Minibinder Mutations at the VRR-NUC Domain, Question by Question

The target is VRR-NUC domain-containing protein.

Target sequence: MPPRLTDHERRLRTITEAAWQSKVQQLLTVYGWRWFHAPNNRPGRGGYVQNIKAGYPDITAVRGNRTIYAELKTETGKTTEDQDAWLEDLANAGHETYVWRPRDIDDVIAILSSQWKPAKAA

Starting minibinder, the first parent sequence: MLSPEERRARKEEAIRAFVRAQADSLGDDAFLRFVRDVEAGRVLKRGLIDLLNEFAEELDASDLVFDEDDFEDYKRALREEADEVERRRRQ

Predicted starting complex, target first:
């Protein structure tokens, strides 16, 4: 018997990519991260792509001794092979890497709050 | 020109609206964690006040300007909403 979606799960699936990006950026700001959001890889007619590297993560953020890279997806969105390759290479280089969907909001806050890795040692 | 009492009342209303929007956007567990982080001082006051001012602009409330003096009222509103969320979850 396949599970049915709860009302909560249905609401998560309605969250647009733009709304999710805005929420994550707000959280980055209030938790004291310096962040950059890569521009759209396929801009409109009058704007040329500012970041044309296929699969580069949506979010780069730094705070203290932590650097994170995160790909932001809608609830049902899938990463591409290029995105997976970038995140794997960045993780192998020693950085925190994530794929965040709306369902991950509790984890996002836990990660950004620094409760999980204190920034300083003497 | 608003009286001081009218301005204070409108600021309180905007703060409560902002807190409800945060709670709705985050959902129960994430919101409760966020409230505890704010109370523990793990969130930047300036960042929150900036978001509150952006929210007030969306309300077309150009005469409301929030600063760090409003942070205690914001924290109080967060705790009140968190208590309400916890009470509802026990239902």

Every structure and every shift in binding described here comes from a computational model; none of it has been observed in an experiment.

1. Q: Two mutations arrive together, F34S/D37E. Both sites are on the binder's helix 2 and both meet the target's Y31: F34 packs against it, while D37 hydrogen-bonds to it and packs on it. Is this variant a gain, a loss or neutral for predicted binding? A: A loss, and a large one by prediction. The model no longer settles on a dependable placement of the binder, so there are no new contacts to read. Serine is small and polar, so it probably cannot replace the broad aromatic surface of F34. Glutamate keeps the charge of D37 but is longer. Because the two changes come together, neither can be blamed alone. The parent sequence stays as it was.

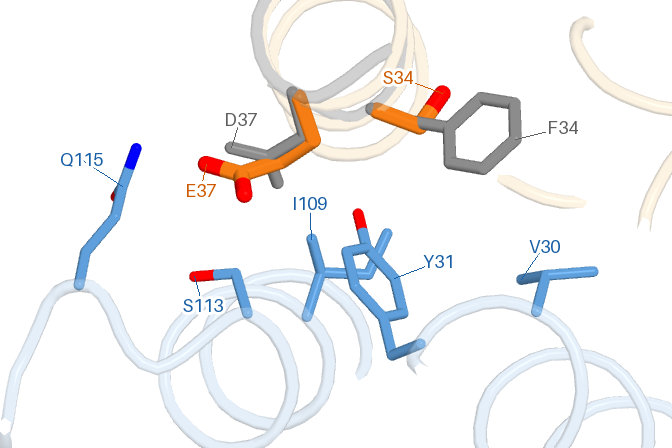
F34S and D37E laid onto the parent's pose, with the old side chains gray, the new ones orange and the target's V30, Y31, I109, S113 and Q115 blue. Only one of the repeated predictions is pictured each time, with dashes for its possible hydrogen bonds; the discussion ignores those that don't recur across predictions.

2. Q: Now D37 changes alone, as D37N. In the parent sequence, this helix 2 aspartate hydrogen-bonds to the target's Y31 and packs on it. In which direction does the mutation shift predicted affinity? A: Downward, and steeply. Again the model finds no placement it trusts. Asparagine is almost the same size as aspartate but carries no charge, so the lost charge is one suspect. With no reliable contacts to compare, that remains a guess. The parent sequence is unchanged.

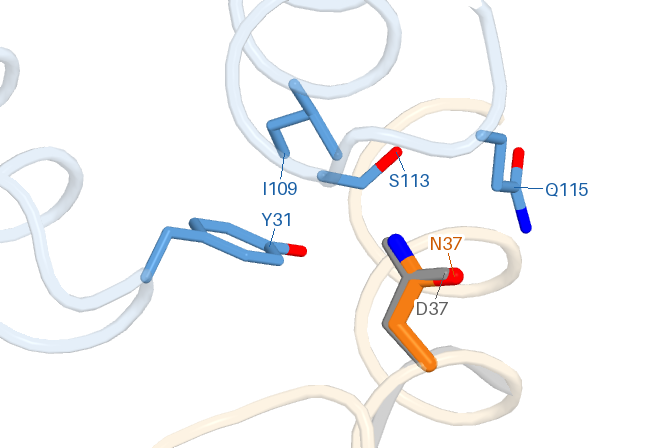
D37N laid onto the parent's pose, near the target's Y31, I109, S113 and Q115.

3. Q: The variant F34D puts an aspartate where the parent sequence has a phenylalanine packed on the target's Y31. Would it compromise the binder's predicted hold on the target? A: Yes, severely, according to the model, which once more gives no pose worth trusting. The likely reason is that a short, charged side chain makes a poor partner for an aromatic surface that F34 had been covering. Here F34 changes alone, so this loss belongs to that position. The parent sequence carries on untouched.

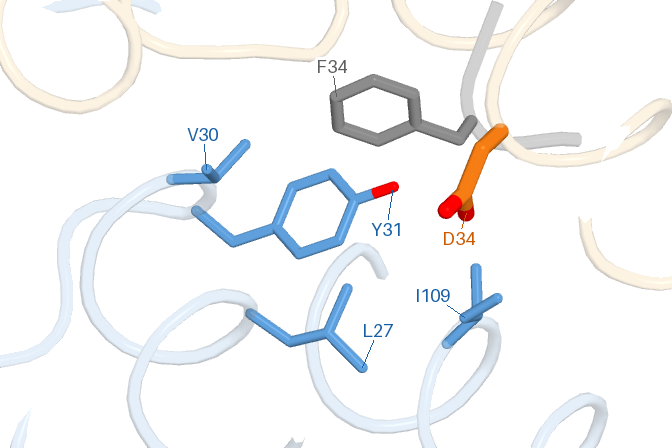
F34D beside the target's L27, V30, Y31 and I109.

4. Q: L44 sits in the loop between helices 2 and 3. Its backbone pairs with the backbone of the target's V30 through a hydrogen bond, and it packs on the target's G32. Should you expect L44D to leave predicted binding intact, or to change it? A: To change it, for the better. D44 keeps both the backbone hydrogen bond and the packing on G32. Elsewhere, F34 now also packs on V30, the backbone of G41 hydrogen-bonds to W116, and L51 packs on T29 instead of V30 while keeping Q26. A plausible reading is that a glycine offers leucine little greasy surface, so a polar residue costs little here. L44D is carried forward into the new parent sequence.

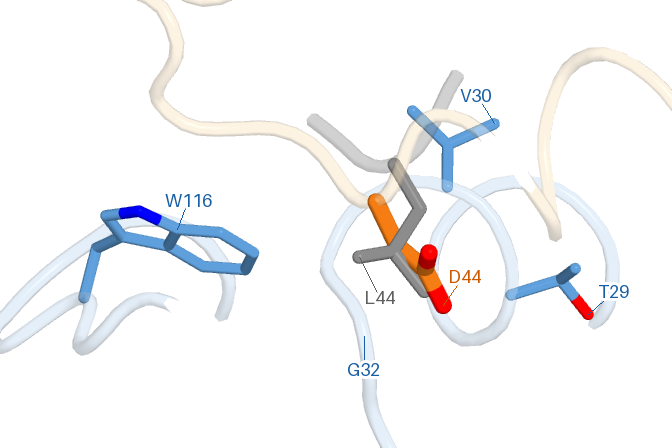
L44D in the binder's loop, with the target's T29, V30, G32 and W116.

5. Q: Next comes G41Q/L51Y. The backbone of G41, in the loop, hydrogen-bonds to the target's W116, and L51, on helix 3, packs on the target's Q26 and T29. Would this variant plausibly outcompete the parent sequence? A: No, it would plausibly lose, and by a wide predicted margin. Yet Q41 keeps the bond to W116, and Y51 still packs on Q26 and T29. The only listed loss is elsewhere, where R33 no longer packs on the target's A110. Both new side chains are much bulkier than the old ones, which may strain the fit, but the contacts do not show it, and the pair cannot be separated. The parent sequence remains.

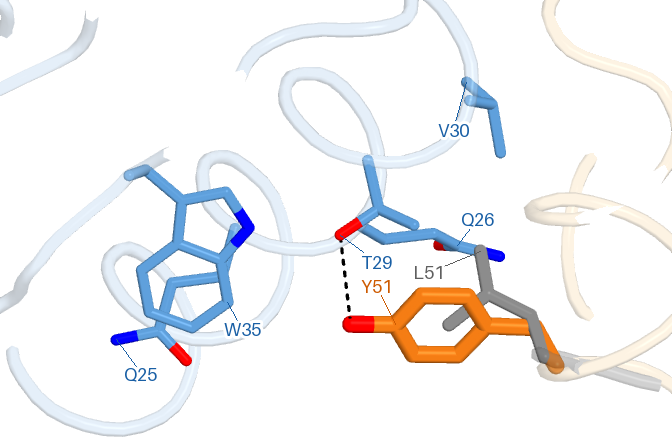
L51Y on helix 3, near the target's Q25, Q26, T29, V30 and W35.

6. Q: Consider D29N/L48T. D29, on helix 2, lies close to the target's D106, and both carry negative charge. L48, on helix 3, packs on the target's V30. Gain, loss or neutral for predicted binding? A: A gain. N29 makes only slight contact with D106, and T48 now just grazes V30. Removing one of two like charges probably eases a repulsion, which would favor D29N. How much L48T adds, or costs, cannot be told from this pair. Both mutations enter the parent sequence.

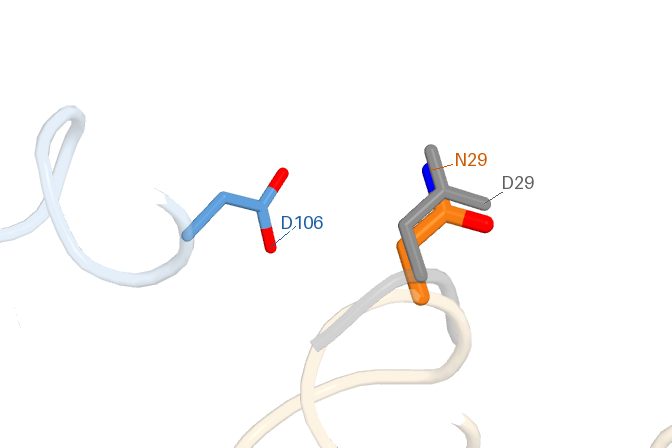
D29N on helix 2, facing the target's D106.

7. Q: Position 48 is tried again, this time as T48E. In the parent sequence, T48 only skims the target's V30. Which way does predicted affinity move? A: Sharply downward. E48 actually touches V30 more fully than T48 did, while D44 loses its packing on G32. More contact is not always better contact: a charged side chain pressed against a greasy valine is probably unfavorable. The parent sequence keeps T48.

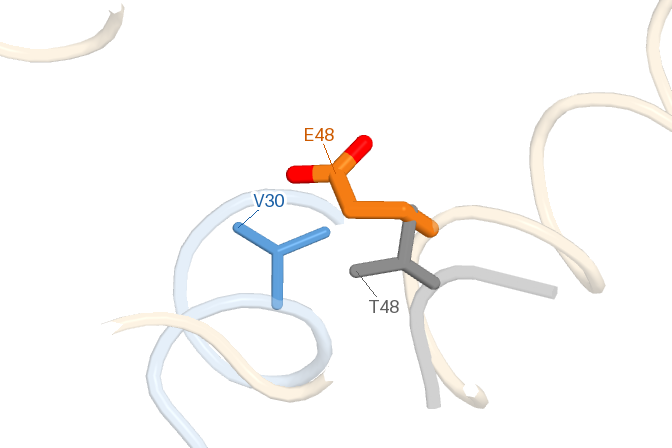
T48E on helix 3, against the target's V30.

8. Q: S25, on helix 1, hydrogen-bonds through its backbone to the target's K23. Would S25W, which brings in a large aromatic side chain, compromise the predicted hold? A: Unlikely; the hold probably stays about the same. W25 packs on the target's W20, K23 and I105, in place of the hydrogen bond. New aromatic packing may roughly offset the bond that is lost. With no predicted advantage, the mutation is not carried forward.

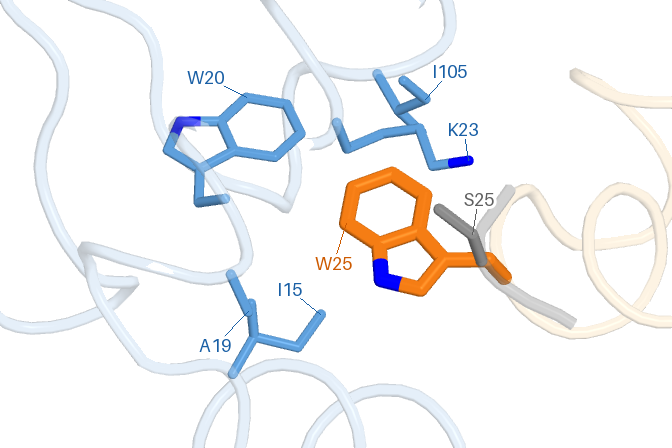
S25W on helix 1, with the target's I15, A19, W20, K23 and I105.

9. Q: L51F changes only helix 3, where L51 packs on the target's Q26 and T29. Does it leave predicted binding intact, or change it? A: It changes it, much for the worse. F51 still packs on Q26 but loses T29. The flat, rigid ring is bulkier than leucine and probably fits this spot poorly. That makes Y51 a more likely contributor to the earlier loss with G41Q, though it does not prove it. L51 stays in the parent sequence.

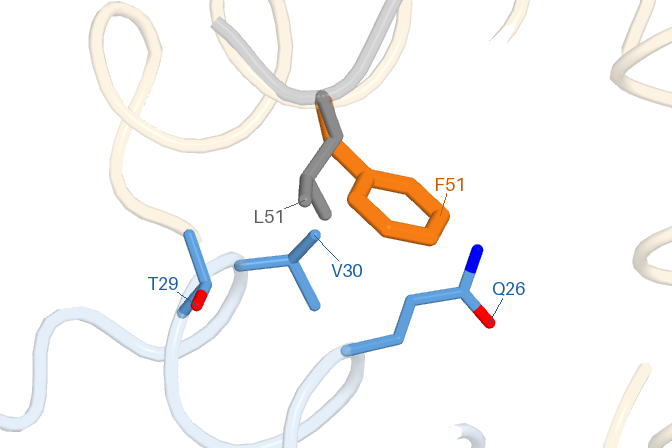
L51F near the target's Q26, T29 and V30.

10. Q: At the same position, L51T goes the other way, to a smaller and more polar side chain, starting from the same packing on Q26 and T29. Would this variant outcompete the parent sequence? A: Plausibly not; the two look evenly matched in the model. T51 packs on the same two target residues. Both of those have polar side chains, so threonine is probably acceptable company. The parent sequence still carries L51.

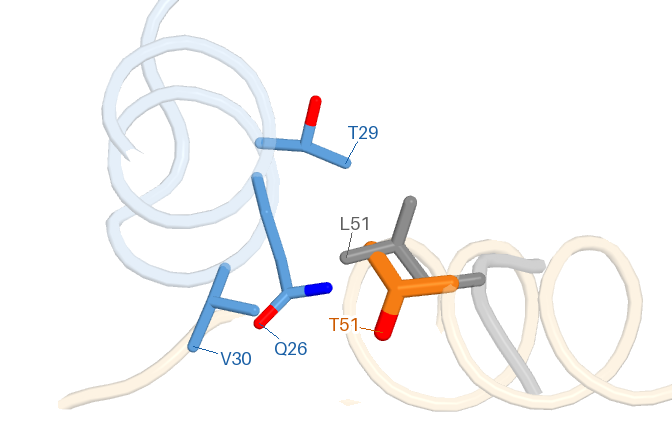
L51T near the target's Q26, T29 and V30.

11. Q: D37N returns, now on a parent sequence that already holds L44D, D29N and L48T. D37 still hydrogen-bonds to the target's Y31 and packs on it. Gain, loss or neutral? A: A loss by prediction, plain rather than large this time. N37 keeps both the hydrogen bond and the packing, but V43 in the loop no longer packs on Y31. That missing contact may be part of the cost; the contacts at position 37 itself do not explain it. D37 remains in the parent sequence.

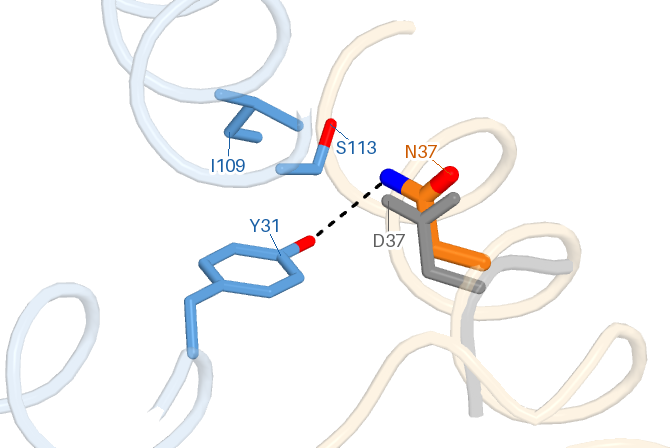
D37N on the later parent, with the target's Y31, I109 and S113.

12. Q: R33, on helix 2, lays its long side chain against the target's I109 and A110. In which direction does R33A shift predicted affinity? A: Upward. A33 barely reaches I109, so the binder improves in the model while touching less. Arginine is long and charged, and its two neighbors here are nonpolar, so a small, uncharged residue probably suits the spot better. R33A is carried forward into the parent sequence.

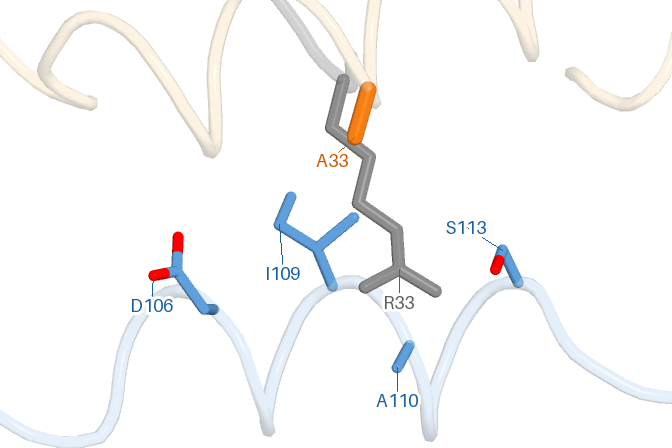
R33A on helix 2, near the target's D106, I109, A110 and S113.

13. Q: D37T/L51V alters two contact positions. D37 hydrogen-bonds to the target's Y31 and packs on it, and L51 packs on Q26 and T29. Would the pair compromise the predicted hold? A: Unlikely; it probably stays the same. T37 keeps its bond and packing with Y31 and adds S113, V51 adds V30, and F34 adds L27. Against that, L26 lets go of L27, G41 loses its backbone bond to W116, and R42 no longer packs on W116. These gains and losses may roughly cancel. Since the mutations come together, one could be masking the other. Neither is carried forward.

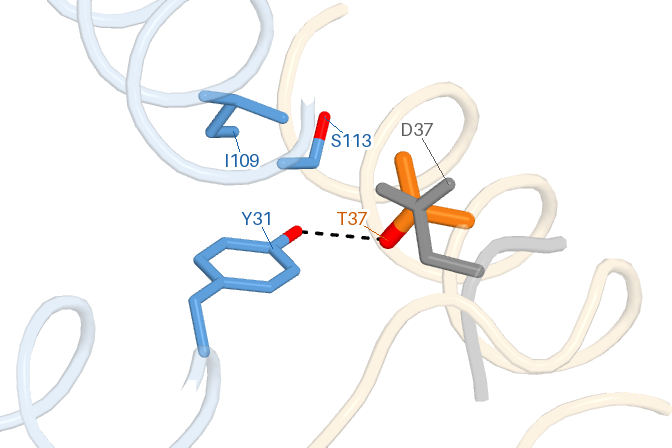
D37T on helix 2, with the target's Y31, I109 and S113.

14. Q: In Q22E/D50R, neither Q22 on helix 1 nor D50 on helix 3 has a lasting contact with the target. Does predicted binding stay intact, or change? A: It stays intact. E22 still makes no lasting contact, and R50 only brushes the target's T29. Charge changes at the rim of an interface, with so little to touch, probably have little to act on. The parent sequence is kept.

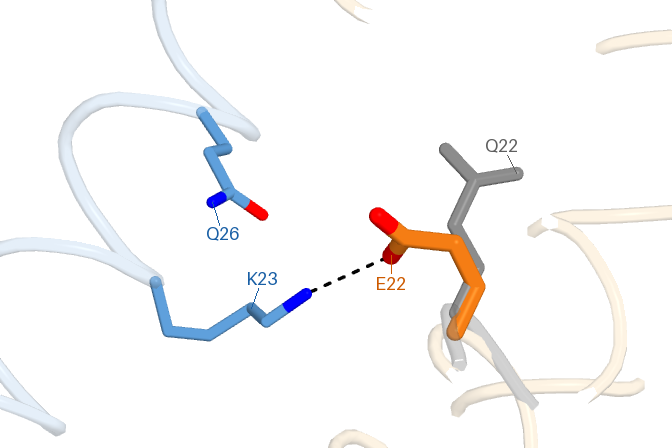
Q22E on helix 1, near the target's K23 and Q26.

15. Q: V65 lies in a binder loop, with no lasting contact to the target. Would V65G outcompete the parent sequence? A: Plausibly not; the model rates them evenly matched. G65 touches nothing on the target either, which probably explains the lack of effect. The parent sequence stays.

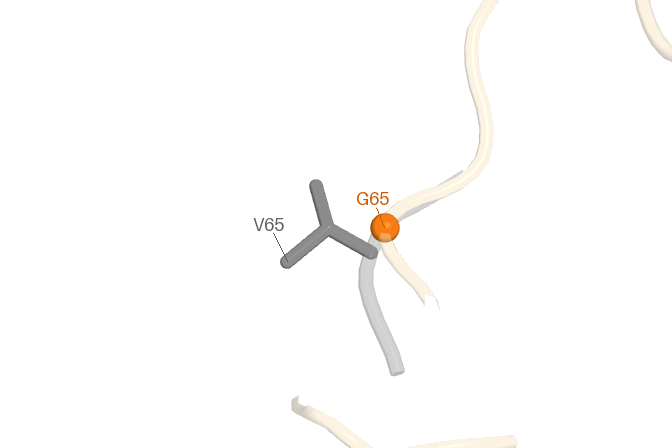
V65G in a binder loop, with no target residue close enough to be drawn.

16. Q: A9R places a long, positively charged side chain on helix 1, where A9 has no lasting contact with the target. Gain, loss or neutral? A: Neutral, by prediction. R9 finds no lasting partner on the target, so its added charge probably has little to work with. The mutation is not carried forward.

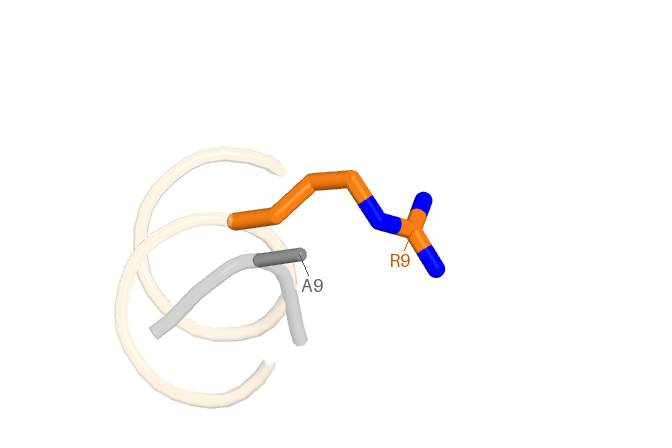
A9R on helix 1, with no target residue close enough to be drawn.

17. Q: L51I keeps position 51 greasy and about the same size, but with a different shape. L51 packs on the target's Q26 and T29. Which way does predicted affinity move? A: In neither direction; it is likely unchanged. I51 packs on the same two residues, and so similar a side chain probably fills the space about as well. The parent sequence keeps L51.

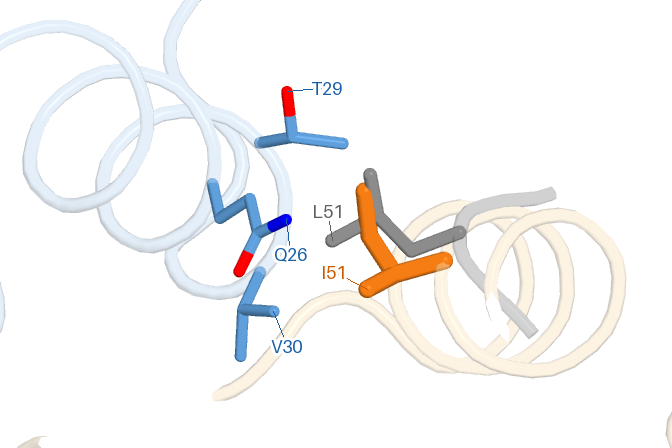
L51I on helix 3, with the target's Q26, T29 and V30.

The best design overall is therefore the parent sequence that emerged with R33A. It carries D29N, R33A, L44D and L48T, and its predicted binding is far stronger than that of the starting minibinder.

Final design: MLSPEERRARKEEAIRAFVRAQADSLGDNAFLAFVRDVEAGRVDKRGTIDLLNEFAEELDASDLVFDEDDFEDYKRALREEADEVERRRRQ

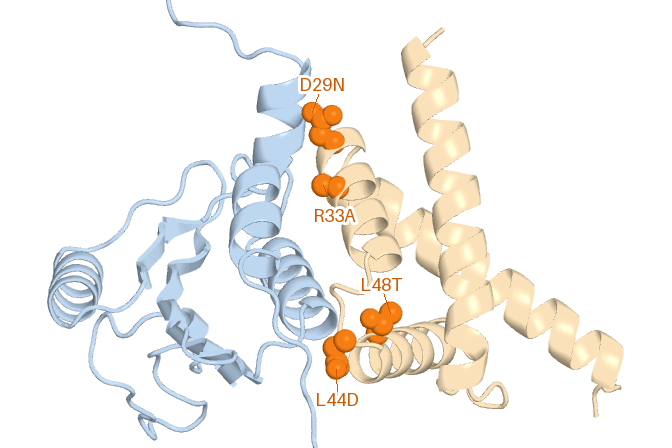
The whole final complex, with the target pale blue, the binder pale orange and the side chains that differ from the start shown as orange spheres.

What does this target want from a binder? The predictions favor an aromatic residue at position 34, covering the target's V30 and Y31; aspartate there is costly, and serine failed alongside D37E. At 37 they favor aspartate facing Y31. Asparagine does worse on both parents, while threonine holds level only in company with L51V.

Position 51 favors a modest side chain against Q26 and T29. Leucine, isoleucine and threonine look equivalent, valine is acceptable alongside D37T, and phenylalanine is too much. Position 48, by V30, should avoid glutamate; threonine is accepted there, though it arrived with D29N. In the loop, aspartate serves well at 44, where the backbone bond to V30 does not depend on the side chain.

Near I109 and A110, a small residue at 33 is favored over a long, charged one. Near D106, the predictions favor avoiding another negative charge, with the caution that D29N was never tested alone. Position 25 tolerates serine or tryptophan. The changes tried away from the contacts, at 9 and 65 and jointly at 22 and 50, bring no predicted benefit, so effort is better spent on the residues that meet the target.